# A minibinder at the loops of a flavodoxin-like protein

The target is a flavodoxin-like domain-containing protein from the Terrabacteria group: MVAVRYYSKSGNTKLLAEAIGKGAGVIPISVDEDSAKITEDIDVLFIGGALYAYGLDKRLNKFLSELDGSKVKKAVVFSTSWISKHSIDLIKNALKEKGIEVAEETCYAKNKPNEKQMAEAEAFAKKMISC

The starting binder has 79 residues: GMSPEEAVRRLAKMVEHAEDKESPNVKELKSILSLARNGGSKESILKRLASLIEEMRDMGDAVVDIRGLFELIAKVYPN

Predicted starting complex, target first:
Amino acid sequence: MVAVRYYSKSGNTKLLAEAIGKGAGVIPISVDEDSAKITEDIDVLFIGGALYAYGLDKRLNKFLSELDGSKVKKAVVFSTSWISKHSIDLIKNALKEKGIEVAEETCYAKNKPNEKQMAEAEAFAKKMISC
Amino acid sequence: GMSPEEAVRRLAKMVEHAEDKESPNVKELKSILSLARNGGSKESILKRLASLIEEMRDMGDAVVDIRGLFELIAKVYPN
Repeated sequence: MVAVRYYSKSGNTKLLAEAIGKGAGVIPISVDEDSAKITEDIDVLFIGGALYAYGLDKRLNKFLSELDGSKVKKAVVFSTSWISKHSIDLIKNALKEKGIEVAEETCYAKNKPNEKQMAEAEAFAKKMISC
Repeated sequence: GMSPEEAVRRLAKMVEHAEDKESPNVKELKSILSLARNGGSKESILKRLASLIEEMRDMGDAVVDIRGLFELIAKVYPN
């Protein structure tokens, strides 16, 4: 079972999550929706967010803190940001604290993903679920 | 709770981690960091952050990170 979760108000990470969802064959769910809660065993969790005050948004932090790591076999991190890849490091660290295996491979776009980057994210998602 | 010192540390990390340290926006963040470290007032720091946000308004969603920093400092800085 594959899931895609993200937090992005109206920003770039939502666009990336949509491309990943298309590649993975699932609809991405924002972490601030009740339906985002992970209650079933997940083989691959794609999870992403962008920077806000050089940190993660409180809604993404809440989701990560409440995540039952025993239900997630492997996580794959994606992000958009403008100044650095710090959001990826923050999300990876939170997942590792939950005891979740985190893929080394990530999906990243600097700022708004263009059409080429959207296609690359779709292909990336297909690759990651076939491993 | 976030302290004023932690807010300054976040700004310092932004500057330290910046992939393009010579960009005008990063240089402005460096100046704001120096202001904060040299006893600059909450008002003066927020005024410069607001100007930076205005300059970045046409750079897509990149400004959200800086707006977040503005809001954090507005909340936690004394005065």

The site consists mostly of target loops: one stretch around Ser10 and Asn12, another from Ala50 to Gly55, a third around Trp82 and Ile83, and an edge near Asn111. These offer aromatic surfaces as well as backbone groups available for hydrogen bonding.

All structures and outcomes here come from computed predictions, not measurements. Each step mutates the binder and compares the result with the reference, the best design so far. Target residues are labelled as such, and all others belong to the binder.

## Around the target's Tyr54 and Trp82

Q: Are isoleucine in place of Met14, lysine in place of His17 and aspartate in place of Met59 predicted to raise affinity?

A: No, predicted affinity falls sharply. In the reference, Met14 rests against the target's Tyr54 and Ile83, His17 hydrogen-bonds to that tyrosine, and Met59 only grazes target Asn111. The variant has no reliable placement, so disruption of the helix 1 contacts is only an inference.

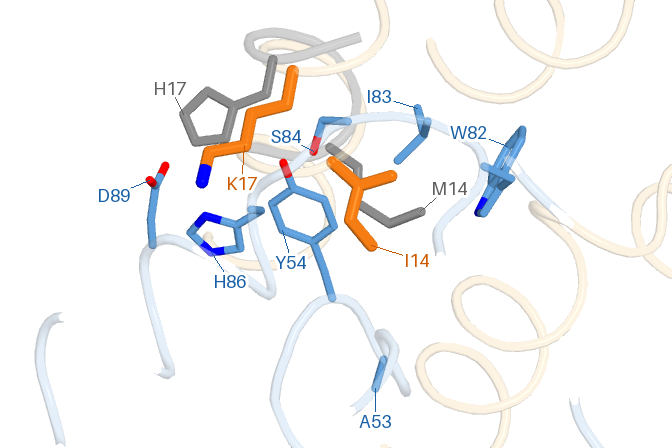
Isoleucine in place of Met14 and lysine in place of His17, overlaid on the reference pose near target Tyr54 and Ile83, with old side chains gray, new ones orange and target residues blue. In every panel, a dashed line is a polar contact in that particular model; the description keeps to bonds found in a majority of the models.

Q: How does a variant with valine in place of His17 and glutamine in place of Ala62 rank in predicted binding?

A: Far below the reference, with no dependable model of the complex. Valine cannot reproduce histidine's hydrogen bond to target Tyr54, and glutamine may be too large where Ala62 meets target Trp82.

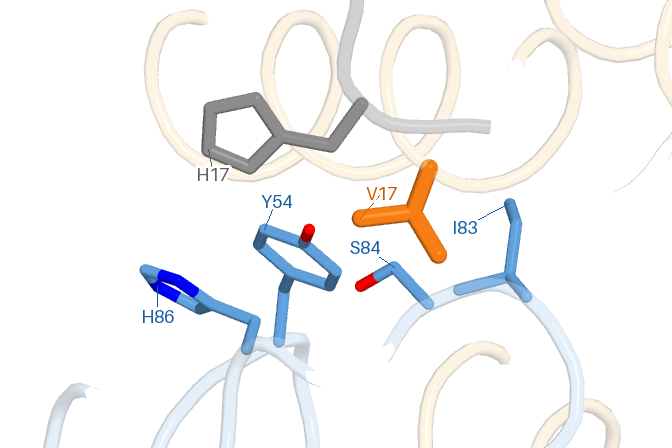
Valine in place of His17, overlaid on the reference pose beside target Tyr54.

Q: What is expected of glutamate in place of Asp65 and alanine in place of Gly68?

A: An improvement in predicted binding, and both mutations enter the reference. Position 65, on helix 4, trades side-chain hydrogen bonds to the target backbone at Ala53 and Tyr54 for bonds at target Trp82 and Ile83, plausibly because glutamate reaches farther. Its own backbone still bonds to target Ala53. Alanine's methyl group lies against target Tyr52 and Ala53, which glycine hardly reaches. Either mutation could supply the gain, which comes even though Glu71 loses its bond to target Tyr52.

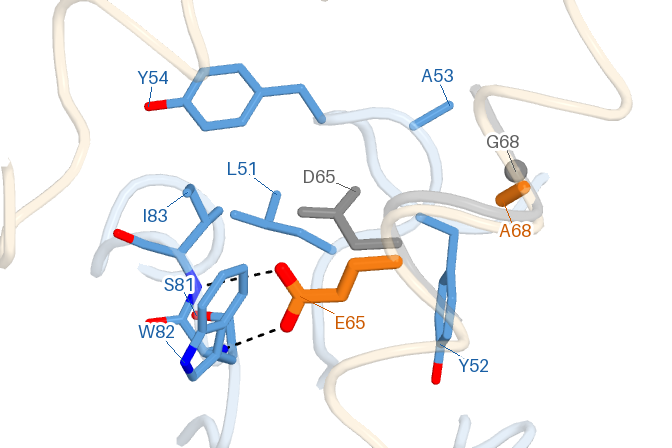
Glutamate in place of Asp65 and alanine in place of Gly68, with target Tyr52, Ala53, Trp82 and Ile83.

Q: Do leucine in place of Glu19, tryptophan in place of Asp20 and phenylalanine in place of Leu69 improve modelled affinity?

A: No, they reduce it. Leu19 keeps the backbone hydrogen bond to target Ile83, Trp20 adds contacts with target Trp82 and Lys110, and position 69 still meets target Ala53. Glu65 loses touch with target Leu51, but the contacts do not clearly explain the decline.

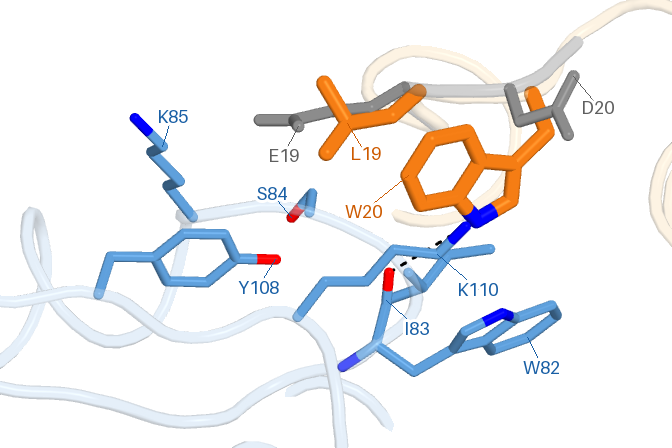
Leucine in place of Glu19 and tryptophan in place of Asp20, near target Trp82, Ile83 and Lys110.

Q: Where do phenylalanine in place of Arg10 and leucine in place of Met59 leave predicted binding?

A: Far below the reference, and the binder's position becomes uncertain. Arg10 donates a hydrogen bond to the backbone of target Ala53, which a phenyl ring cannot do. Replacing Met59, which now lies against target Trp82, may also contribute.

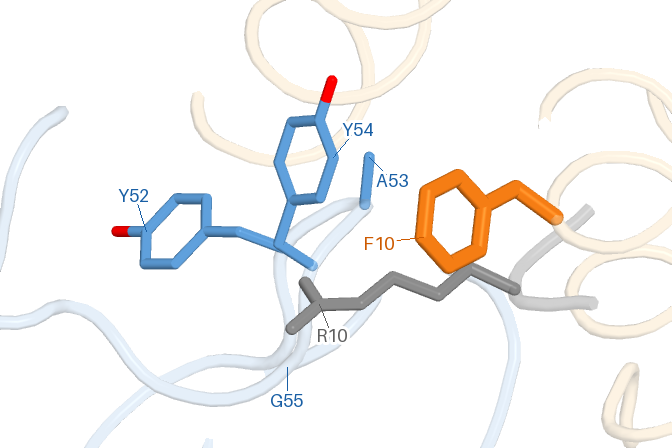
Phenylalanine in place of Arg10, beside target Ala53 and Tyr54.

Q: What should we anticipate from aspartate in place of His17, lysine in place of Glu43 and glycine in place of Ala68?

A: Better predicted binding, so all three are carried forward. Asp17 preserves both the hydrogen bond and the packing with target Tyr54, while Met14 and Val26 gain contact with target Trp82. Position 43 has no steady target contact before or after. Restoring Gly68 gives up the methyl contacts, which suggests they are dispensable, although no single mutation can take the credit.

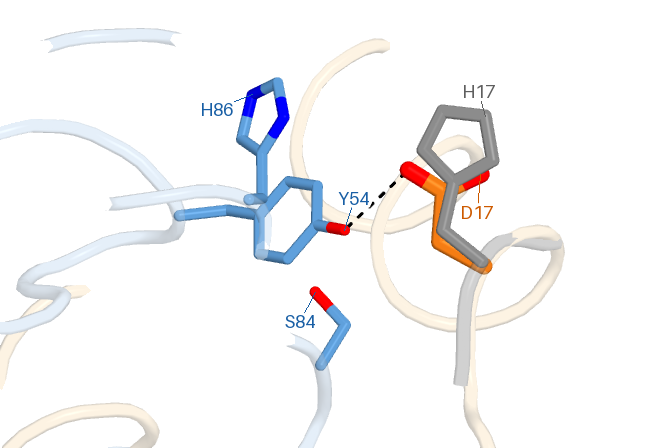
Aspartate in place of His17, near target Tyr54, Ser84 and His86.

## The polar patch at the target's Asn12 and Thr80

Q: Do lysine in place of Ala50 and asparagine in place of Asp61 bring a predicted gain in affinity?

A: No, it is about the same, and the reference stays. Asp61 hydrogen-bonds to target Ser10, Asn12 and Thr80 and to the backbone of target Ser81. Neutral asparagine keeps the bonds to target Asn12 and Thr80 and adds packing with target Trp82, perhaps an even trade. Neither residue at binder position 50 steadily touches the target.

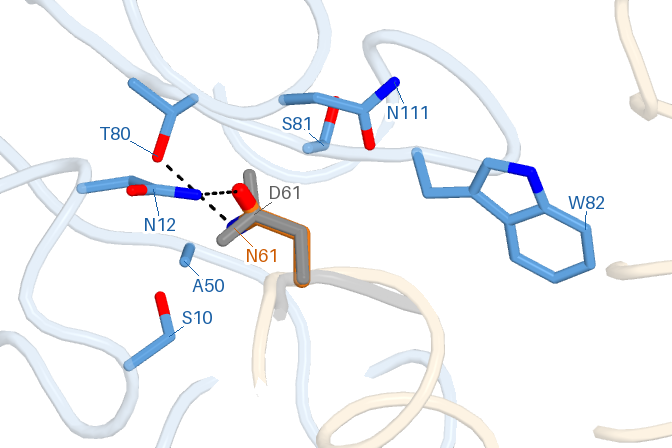
Asparagine in place of Asp61, among target Ser10, Asn12, Thr80 and Trp82.

Q: How does asparagine in place of Asp61 rank when paired with lysine in place of Ala74?

A: Far below the reference in predicted binding, without a trustworthy pose. Because the preceding step tolerates Asn61, suspicion falls on Lys74. Ala74 makes no steady target contact, so the contacts leave this result unexplained.

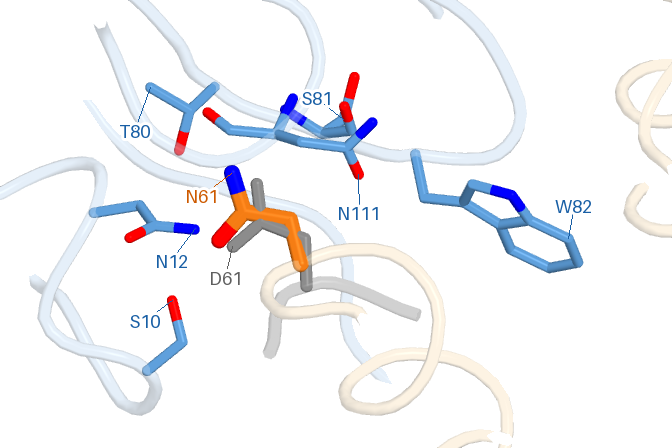
Asparagine in place of Asp61, overlaid on the reference pose near target Asn12 and Thr80.

Q: What outcome is expected from asparagine in place of Asp61 with leucine in place of Val63?

A: Predicted binding improves, and this pair joins the reference. Asn61 again bonds to target Asn12 and Thr80 and lies against target Trp82, while Met14, Met56 and Met59 lose contact with that tryptophan. Position 63 has no steady target contact in either form. Leucine might help seat helix 4 within the binder, but the contacts do not establish why this pairing does better.

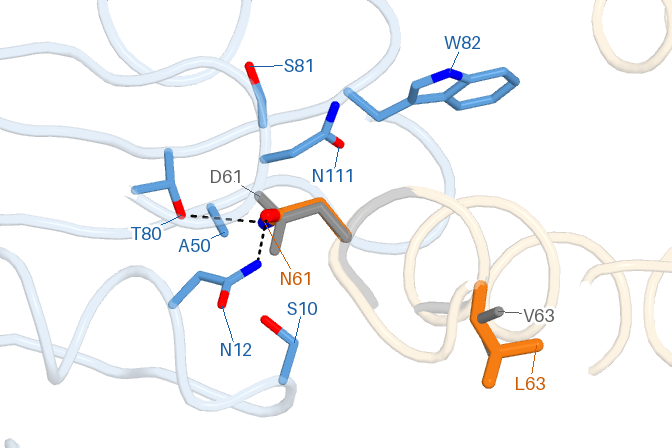
Asparagine in place of Asp61 and leucine in place of Val63, with target Asn12, Thr80 and Trp82.

## Across the target's loops

Q: Is affinity predicted to rise with phenylalanine in place of Met14, alanine in place of Val64 and asparagine in place of Glu65?

A: No, it drops steeply, and no clear pose emerges. A rigid ring may fit poorly where flexible Met14 meets target Tyr54 and Ile83. Alanine offers less surface than Val64 to target Lys9 and Ser10, and asparagine may fall short of the target backbone that Glu65 reaches.

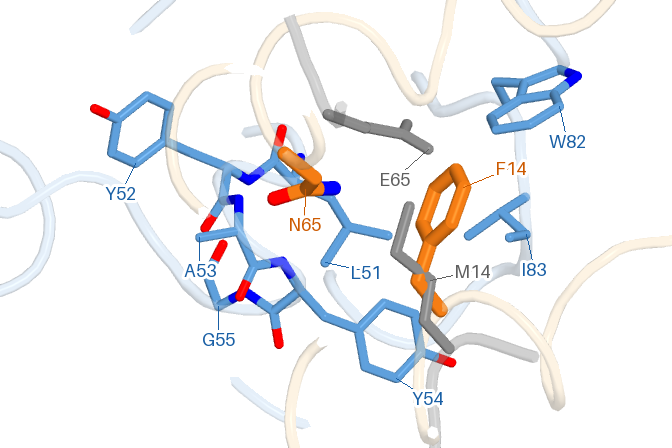
Asparagine in place of Glu65 and phenylalanine in place of Met14, overlaid on the reference pose near target Tyr54, Trp82 and Ile83.

Q: Where does a design with phenylalanine in place of Glu19 and valine in place of Glu71 stand?

A: Far below the reference in computed binding, with its placement unresolved. In the current reference Glu71 again hydrogen-bonds to target Tyr52, which valine's side chain cannot do. Glu19 bonds to target Ile83 through its backbone, so phenylalanine could keep that link in principle but might distort the loop.

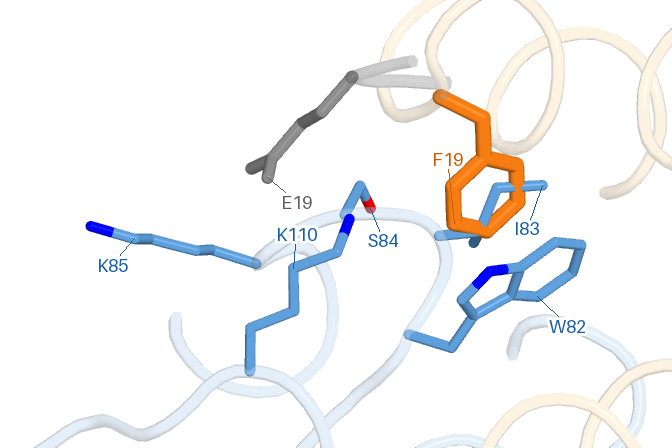
Phenylalanine in place of Glu19, overlaid on the reference pose beside target Ile83 and Ser84.

Q: What would you anticipate from proline in place of Asn61, tyrosine in place of Val64 and isoleucine in place of Glu65?

A: A large decline in predicted binding, with no reliable complex. Proline and isoleucine lack the polar side chains that link helix 4 to target Asn12, Thr80, Trp82 and Ile83. Tyrosine may also crowd target Lys9 and Ser10.

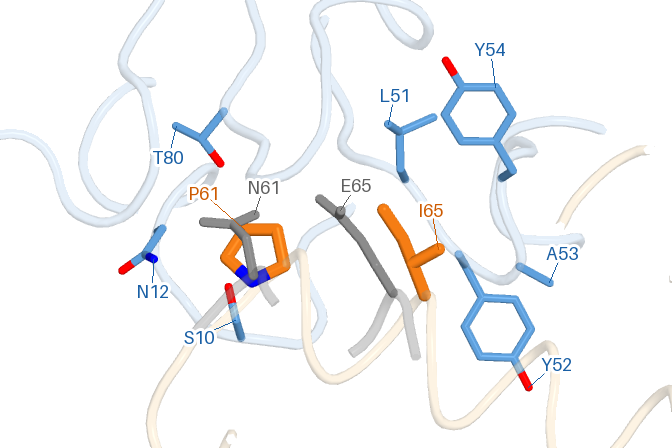
Proline in place of Asn61 and isoleucine in place of Glu65, overlaid on the reference pose near target Asn12, Leu51 and Thr80.

Q: Do arginine in place of Ala18, histidine in place of Glu19 and glycine in place of Asn61 strengthen modelled binding?

A: No, they weaken it greatly and leave the pose in doubt. Glycine removes the amide that bonds to target Asn12 and Thr80. Arginine brings bulk and charge where Ala18 touches the hydrophobic target Ile83, and histidine alters the neighbouring residue that meets target Ser84. Any of these could contribute.

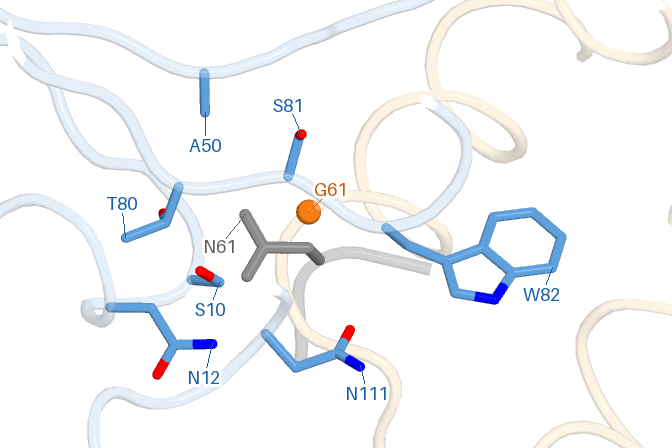
Glycine in place of Asn61, overlaid on the reference pose near target Asn12 and Thr80.

## The surfaces facing the target's Trp82 and Ala53

Q: How do tryptophan in place of Ala18, phenylalanine in place of Leu29 and valine in place of Ala62 rank together?

A: Far below the reference in predicted binding. Ala18 contacts target Ile83, while Leu29 and Ala62 contact target Trp82. All three side chains grow, so crowding is plausible, though there is no dependable structure to confirm it.

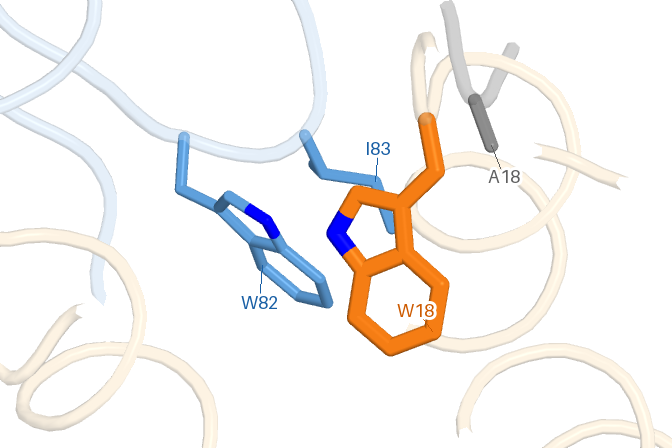
Tryptophan in place of Ala18, overlaid on the reference pose beside target Trp82 and Ile83.

Q: What is the forecast for phenylalanine in place of both Leu29 and Leu69?

A: A steep decline in predicted binding, with no settled pose. Leu69 only brushes target Ala53, and an earlier variant containing Phe69 keeps its pose despite ranking lower. Both variants containing Phe29 lose theirs, hinting that a ring fits poorly there beside target Trp82.

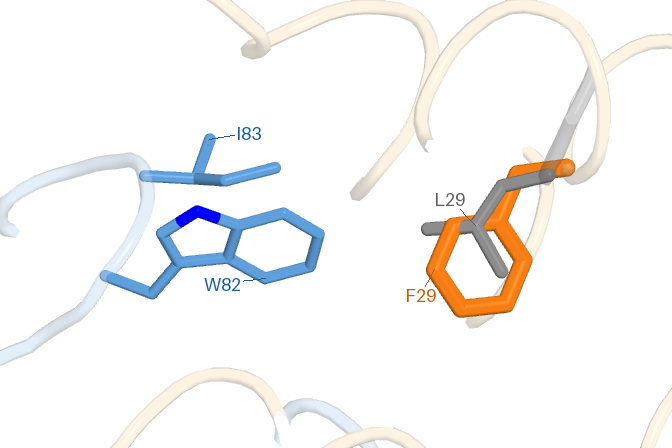
Phenylalanine in place of Leu29, with target Trp82 and Ile83.

Q: Are isoleucine in place of Val26 and leucine in place of Glu71 expected to increase affinity?

A: No, computed affinity is much lower and the docking is uncertain. Isoleucine adds bulk where Val26 meets target Trp82, and leucine cannot hydrogen-bond to target Tyr52. Both hydrophobic replacements of Glu71 accompany large losses, but neither is tested alone.

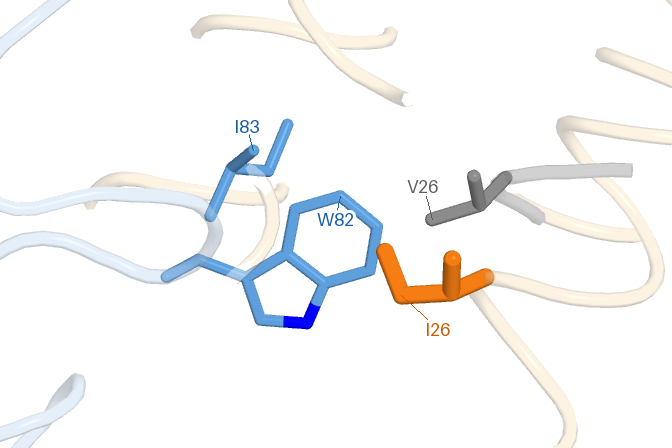
Isoleucine in place of Val26, near target Trp82 and Ile83.

Q: How does the variant with isoleucine in place of Ser23 and tyrosine in place of Asn61 compare in predicted binding?

A: It sits far below the reference and cannot be placed reliably. Ser23, in a loop, only skims target Trp82. Asn61 nestles among target Asn12, Thr80, Ser81 and Trp82, where tyrosine may be too large, although the loop mutation could matter too.

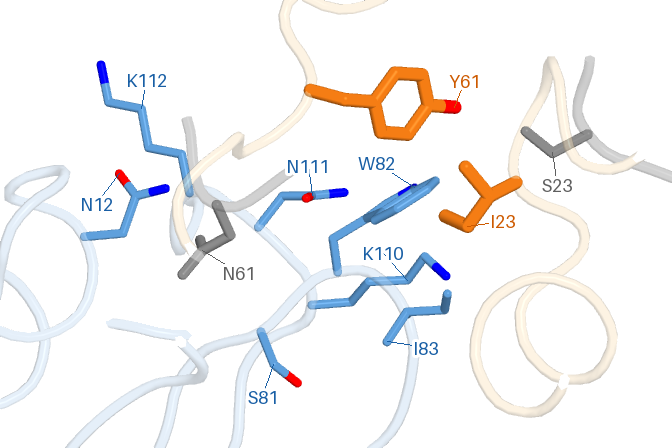
Tyrosine in place of Asn61 and isoleucine in place of Ser23, overlaid on the reference pose near target Asn12 and Trp82.

Q: What outcome would you expect from histidine in place of Arg10 and leucine in place of Met14?

A: Much weaker predicted binding, with no convincing pose. Histidine may be too short to reproduce arginine's bond to the backbone of target Ala53. Leucine remains hydrophobic, but its branched shape may suit target Tyr54 and Ile83 less well than methionine does.

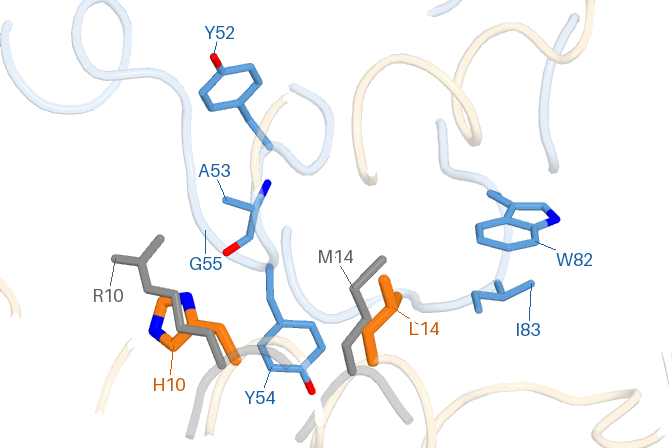
Leucine in place of Met14 and histidine in place of Arg10, with target Ala53, Tyr54 and Ile83.

## The whole interface

The best design carries aspartate in place of His17, lysine in place of Glu43, asparagine in place of Asp61, leucine in place of Val63 and glutamate in place of Asp65. Its predicted binding is far better than that of the starting design, and its interface is modelled with confidence.

Its sequence is: GMSPEEAVRRLAKMVEDAEDKESPNVKELKSILSLARNGGSKKSILKRLASLIEEMRDMGNALVEIRGLFELIAKVYPN

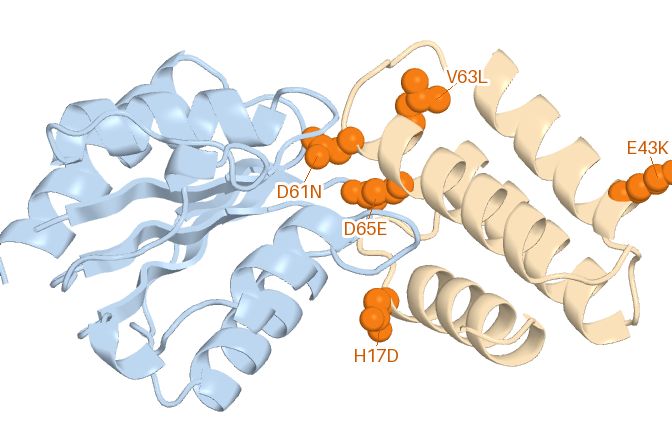
The final complex, with the target pale blue, the binder pale orange and side chains that differ from the start as orange spheres.

The predictions favor a binder that surrounds the target's Trp82 and Ile83 with modestly sized, mostly nonpolar side chains: Ala18, Asn25, Val26, Leu29, Ala62 and Ile66. Flexible Met14 spans target Ile83 and Tyr54, while Val64 covers target Lys9 and Ser10.

Around this packing, they favor polar groups of suitable reach. Long Arg10 and Glu65 bond to the target's loop backbones, and compact asparagine or aspartate at 61 serves target Asn12 and Thr80. Asp17 and Glu71 bond to target Tyr54 and Tyr52 respectively, and the backbone of residue 19 pairs with target Ile83.

They disfavor combinations that enlarge the side chains at 18, 26, 29 or 62, replace Met14, or strip the polar groups from 10, 17, 61, 65 or 71. Because every step changes several residues, these preferences remain inferences at any single position.